A binder for this site has to satisfy several kinds of chemistry at once. The target, the addiction module antitoxin RelB from the Patescibacteria group (possibly a single domain of it), presents a strand with backbone hydrogen-bonding groups beside helices that mix nonpolar and charged side chains. We approach it with a 93-residue minibinder. Nothing here has been made or tested; structures and binding effects alike are computed.

Target sequence: MEIFLSLGADRQLKKLPAVMYKLILTEIQKLEYSPYPLGAKKLESREGWRIRAGDYRILYTIDKNKKEVTILSVKHRKDAYRYQ

Starting binder: MIRLSPETLEFIRELNKLDSLKDPEEKVRRIHEIRRRHKEKRINDIFVGWLKVVLEQNPSQNRVIKEVLEEEAGRLAGNELYREFLRELERRQ

Folding the sequences together gives this model.
Amino acid sequence: MEIFLSLGADRQLKKLPAVMYKLILTEIQKLEYSPYPLGAKKLESREGWRIRAGDYRILYTIDKNKKEVTILSVKHRKDAYRYQ
Amino acid sequence: MIRLSPETLEFIRELNKLDSLKDPEEKVRRIHEIRRRHKEKRINDIFVGWLKVVLEQNPSQNRVIKEVLEEEAGRLAGNELYREFLRELERRQ
Repeated sequence: MEIFLSLGADRQLKKLPAVMYKLILTEIQKLEYSPYPLGAKKLESREGWRIRAGDYRILYTIDKNKKEVTILSVKHRKDAYRYQ
Repeated sequence: MIRLSPETLEFIRELNKLDSLKDPEEKVRRIHEIRRRHKEKRINDIFVGWLKVVLEQNPSQNRVIKEVLEEEAGRLAGNELYREFLRELERRQ
């Protein structure tokens, strides 16, 4: 799978504390080989999937035909509900 | 959209393997080896982020961080995250 970041996700990554930046990039790189990891949850009210990295939520979509994963957002769990 | 290249994703995997190394001298050697192999600009940002994590979680490894930063000064001179990191280190002195 190829991995893409939305411009919003890229900005969110750059604003993270260093510890969270490394943790979240590690979870994202795992999607290259395993786009449906254990703990991945399909979103109810929108297209896509969600995984957890500590107190953060990573929202992403998968295009199976193009073999592409797009990271839509990286947000602290307290902020993630604003996109419901 | 911004693509994360296969080279960048491999670099992240290699950095995670370094977290299990206990010997500071071996860690420095492995860091230098990995940095010679990977040239992309985004890798510099990831590397600086990783160094910050090592320092925050392992204050006793400050010597490892300083050795690496001295070797990397030329390659990282234009990197904004690196300059910010250096300013943070100077404030702690």

Each candidate mutates the reference, meaning the best binder so far, beginning with the starting sequence.

## Candidate 1: position 49

We begin with G to F at position 49, in binder helix 3, where glycine only grazes target A18. Predicted binding improves greatly, and this candidate becomes the reference. F49 lies against target K14, A18 and Y21. The ring probably covers surface that glycine leaves open, and replacing a flexible glycine may also steady the helix.

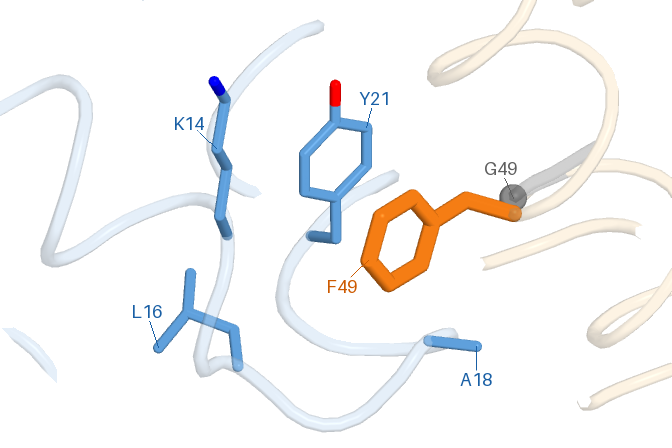
G to F at position 49, with the old residue in gray, the new one in orange, and target K14, L16, A18 and Y21 in blue. Dashes in these pictures mark polar contacts in a single prediction; only those that persist from model to model count as bonds in the text.

## Candidate 2: position 9

L to I at position 9 alters a helix 1 leucine that touches target I3, Q29 and E32. The variant is expected to bind on par with the reference, so leucine stays. Isoleucine keeps the latter two contacts but loses I3, while binder R13 gains a hydrogen bond to target Q29. These changes may offset each other.

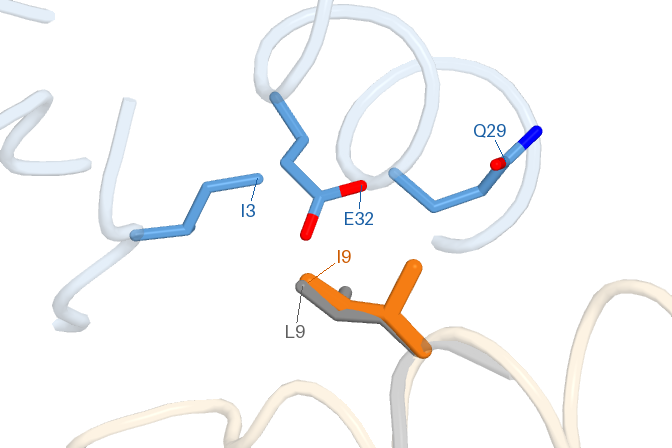
L to I at position 9, with target I3, Q29 and E32.

## Candidate 3: positions 2 and 49

Here I to K at position 2 accompanies F to G at position 49. Binder I2 pairs its backbone with target L5 and touches L7 and D10; F49 covers target K14, A18 and Y21. After both mutations, the modelled binder holds on far more loosely, and neither is kept.

K2 retains the backbone bond and forms a salt bridge with target D10, but leaves L7 and approaches the like-charged K14. Glycine again hardly reaches the target. Undoing the earlier gain could explain the drop by itself, so the lysine cannot be judged separately.

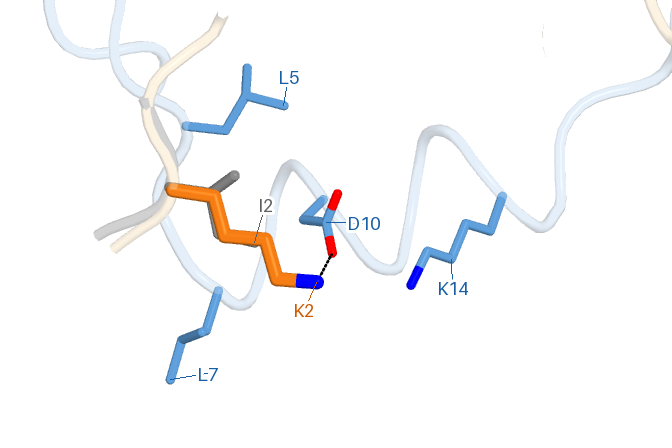
I to K at position 2, with target L5, L7, D10 and K14.

## Candidate 4: position 78

G to D at position 78 changes a loop residue with no lasting target contact. Set against the reference, this candidate is predicted to match it, and glycine remains. Aspartate finds no steady partner either, which probably explains the indifference.

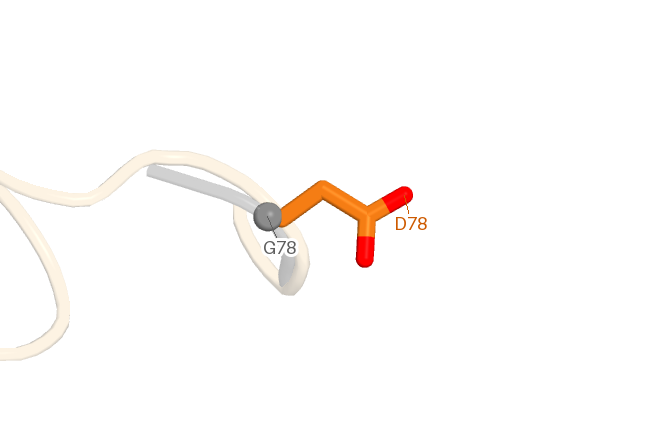
G to D at position 78, with no target residue near enough to draw.

## Candidate 5: position 12

I to K at position 12 replaces a helix 1 side chain resting on target L25 and Q29. Computed binding worsens, and the reference stands. Lysine still touches L25 and hydrogen-bonds to target T26, but binder N16 loses its own bond to T26. Binder L9 and W50 also part from target I3 and K22, respectively. A long, charged residue seems to unsettle its neighbours, so one new hydrogen bond need not mean a net gain.

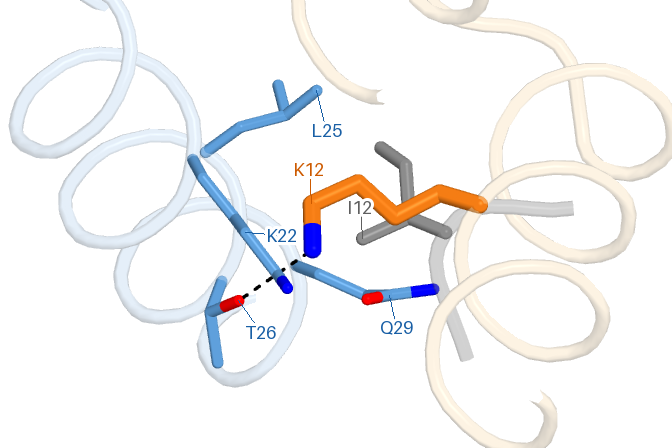
I to K at position 12, with target K22, L25, T26 and Q29.

## Candidate 6: position 1

M to L at position 1 changes the binder's first residue, which lies against target F4, S6 and T70. We can expect binding comparable to the reference, and methionine is retained. Leucine touches only F4, suggesting that the other contacts contribute little.

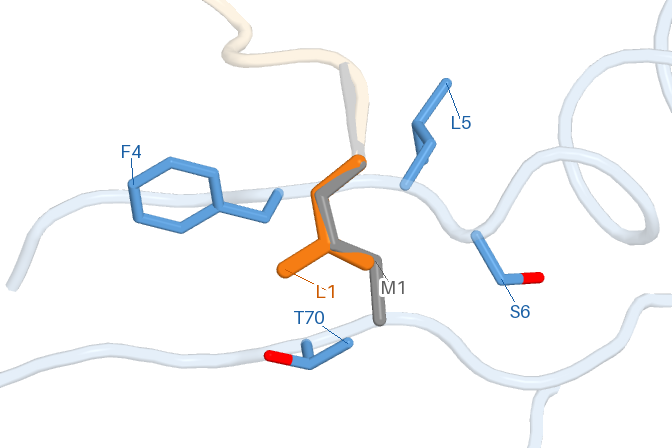
M to L at position 1, with target F4, L5, S6 and T70.

## Candidate 7: positions 2 and 81

This candidate combines I to L at position 2 with L to Q at position 81. Binder I2 bonds to the backbone of target L5 and touches L7 and D10, whereas L81, in binder helix 5, has no steady target contact. With this pair, the binder is predicted to grip more tightly, and both mutations enter the reference.

L2 keeps the same partners, and Q81 just brushes target K14. These contacts do not clearly explain the gain, and neither mutation can be credited alone.

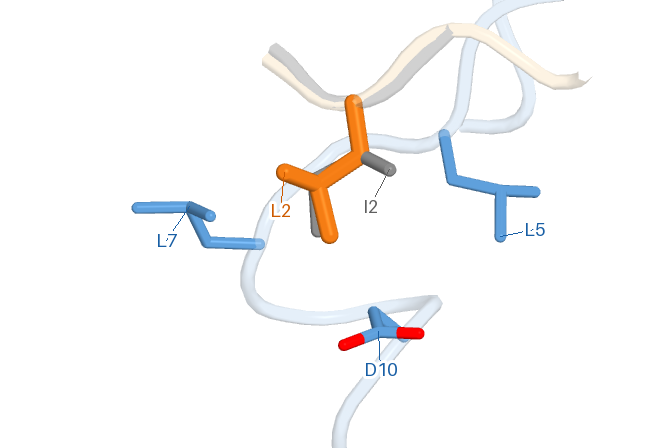
I to L at position 2, with target L5, L7 and D10.

## Candidate 8: position 4

L to V at position 4 shortens a loop residue that pairs its backbone with target I3 and nestles against I3 and L5. In the prediction, this candidate falls far short of the reference and is dropped.

Valine keeps those partners, although binder D45 and F49 both lose contact with target K14. The contacts alone do not account for so large an effect. Possibly the shorter, beta-branched side chain fills the space less well.

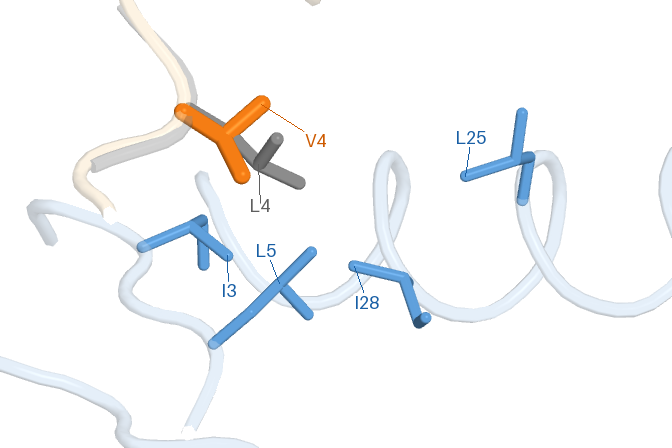
L to V at position 4, with target I3, L5, L25 and I28.

## Candidate 9: position 56

E to R at position 56 reverses a charge in helix 3, where glutamate lightly contacts target A18 and V19. Binding is predicted to weaken, so glutamate stays. Arginine only skims V19. So small a contact change explains little, though a positive charge may be unwelcome near this lysine-rich part of the target.

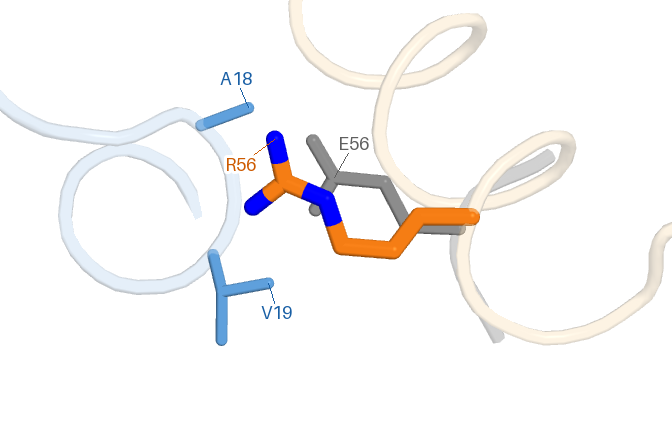
E to R at position 56, with target A18 and V19.

## Candidate 10: position 12

I to W at position 12 puts a large aromatic ring where isoleucine meets target L25 and Q29. The variant is expected to bind much more weakly than the reference and is set aside.

Tryptophan reaches target Y21, K22 and L25 and hydrogen-bonds to T26. Meanwhile binder I46, W50 and K52 lose their respective contacts with target Y21, K22 and A18. The ring probably crowds helix 3 away from its partners. Like lysine, it makes new contacts while existing ones disappear.

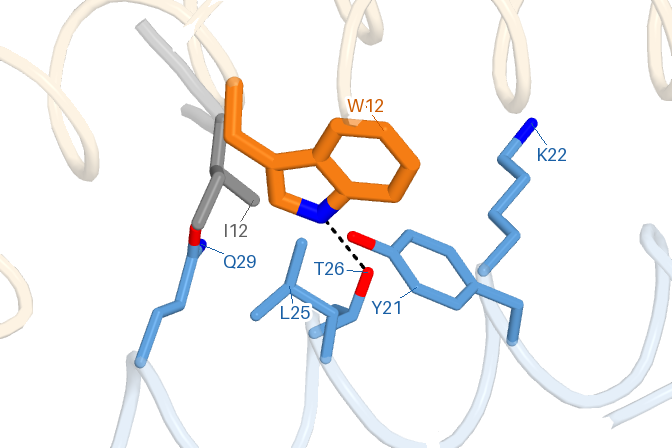
I to W at position 12, with target Y21, K22, L25, T26 and Q29.

## Candidate 11: positions 45 and 46

Two helix 3 neighbours change together: D to K at position 45 and I to F at position 46. D45 forms a salt bridge with target K14, and I46 sits against target Y21 and L25. Afterwards the computed hold is far looser than that of the reference, which stays unchanged.

K45 bridges to target D10 instead, and F46 keeps the isoleucine's partners. Binder W50 gains target L25, but binder I12, F49 and K52 lose target L25, K14 and A18, respectively. Extra bulk, reversed charge or both may shift the helix.

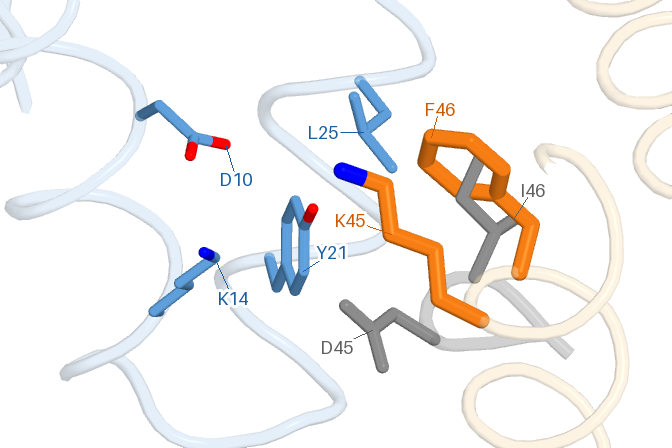
D to K at position 45 and I to F at position 46, with target D10, K14, Y21 and L25.

## Candidate 12: position 4

L to P at position 4 replaces the leucine that bonds to the backbone of target I3 and contacts I3 and L5. Compared with the reference, it is predicted to underperform by a wide margin, and it is not adopted. No reliable bound arrangement emerges, so we cannot read new contacts. Proline lacks an amide hydrogen and restricts the backbone, which plausibly disrupts pairing with the target strand.

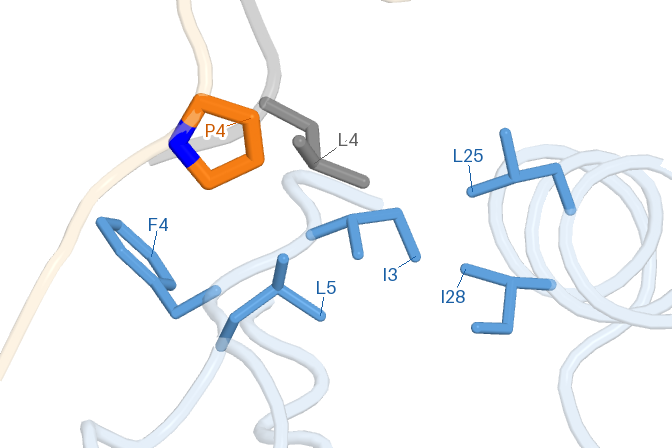
L to P at position 4, with target I3, F4, L5, L25 and I28.

## Candidate 13: positions 4 and 53

Now L to D at position 4 comes with V to E at position 53. Binder L4 engages target I3 and L5, while V53, in helix 3, meets target A18, V19 and K22. Modelled binding deteriorates sharply, and both mutations are discarded. The binder's placement is again uncertain. Burying carboxylates against largely nonpolar surfaces is probably costly, but we cannot divide the loss between them.

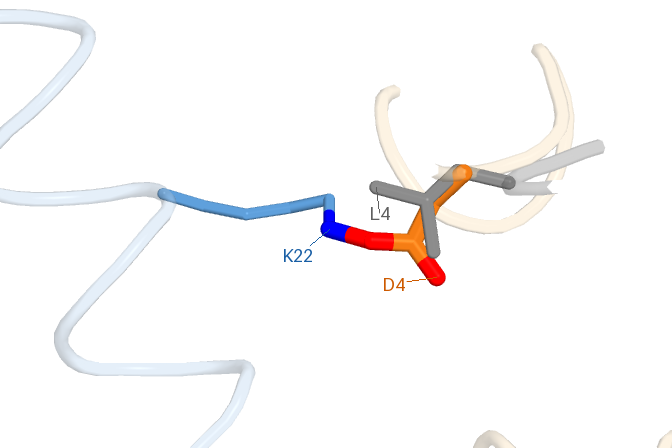
L to D at position 4, with the old binder overlaid on the new pose and target K22 drawn.

## Candidate 14: position 49

F to I at position 49 exchanges the ring lying on target K14, A18 and Y21 for an aliphatic group. Expected binding is about level with the reference, so phenylalanine remains.

Isoleucine still covers A18 and Y21, but not K14. The salt bridge from binder D45 to target K14 also goes, as do the contacts of binder I46 with target Y21 and binder K52 with target A18. Taken with the glycine result, this suggests that position 49 needs hydrophobic bulk, which need not be aromatic.

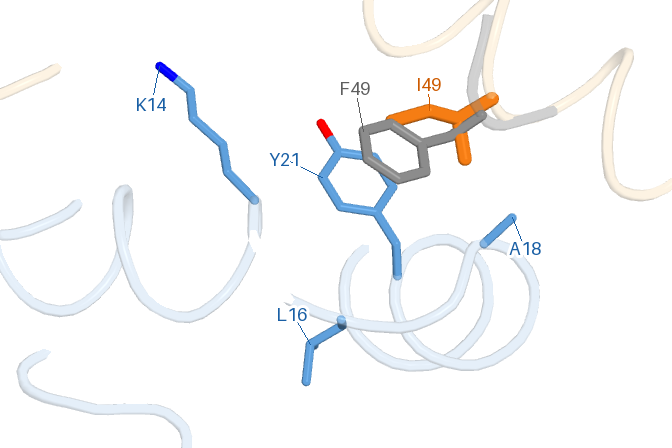
F to I at position 49, with target K14, L16, A18 and Y21.

## Candidate 15: position 45

D to T at position 45 puts a small neutral residue in place of the aspartate paired with target K14. After this mutation, the binder is predicted to hold on more tightly, and it becomes the reference.

Threonine packs against K14, as binder Q81 now does, and binder W50 extends to target Y21 and L25. The added packing may outweigh the salt bridge, since charged groups pay a price for shedding water when they pair.

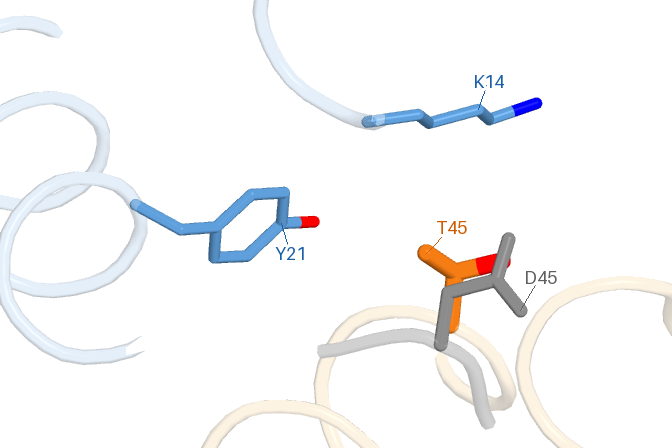
D to T at position 45, with target K14 and Y21.

## Candidate 16: position 1

M to F at position 1 introduces a ring where methionine touches target F4, S6 and T70. Its computed standing is about equal to the reference, and it is not carried forward. Phenylalanine keeps these contacts and adds target L5. As the leucine variant also suggests, this chain end seems to tolerate different hydrophobic shapes.

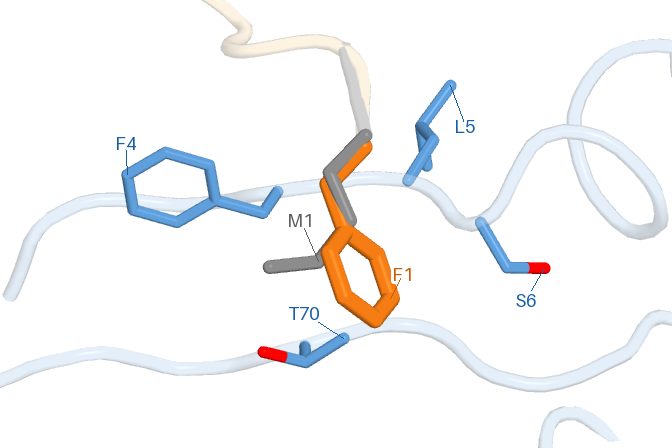
M to F at position 1, with target F4, L5, S6 and T70.

## What the target asks of a binder

The best design is candidate 15, predicted to bind far better than the start, with a confidently modelled interface. It carries I to L at position 2, D to T at position 45, G to F at position 49 and L to Q at position 81.

Final binder: MLRLSPETLEFIRELNKLDSLKDPEEKVRRIHEIRRRHKEKRINTIFVFWLKVVLEQNPSQNRVIKEVLEEEAGRLAGNEQYREFLRELERRQ

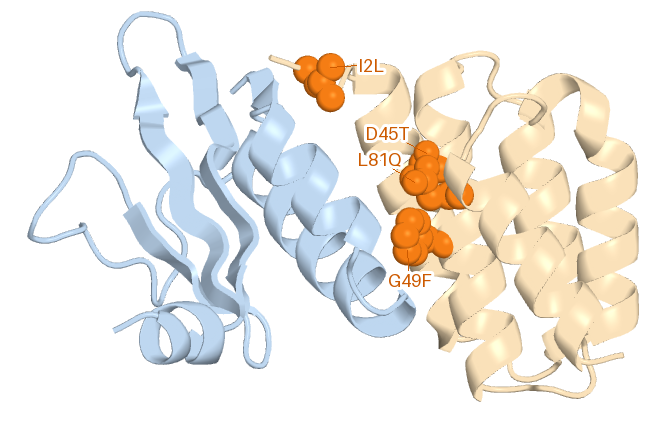
The whole final complex, with the target in pale blue, the binder in pale orange and the side chains that differ from the start as orange spheres.

Along the target strand, the predictions favor backbone pairing from binder positions 2 and 4 to target L5 and I3. Position 4 prefers leucine even over valine, and proline there is best avoided. Leucine suits position 2, though its benefit appears only together with Q81. Position 1 accepts methionine, leucine or phenylalanine.

Against the target helices, they favor leucine or isoleucine at binder position 9, isoleucine at 12, neutral threonine over aspartate at 45, and a substantial hydrophobic side chain at 49. Binder I46, W50 and V53 complete the cover over target A18, V19, Y21, K22 and L25. Polar links from binder R3, R13, N16 and D19 to target E2, E32, T26 and K22, respectively, persist, although no mutation probes them.

The predictions argue against glycine at binder position 49, lysine or tryptophan at 12, and arginine at 56, as well as acids together at 4 and 53 or lysine at 45 combined with phenylalanine at 46. Overall, they favor preserving the strand pairing and covering open nonpolar surface with side chains that leave their neighbours room to pack.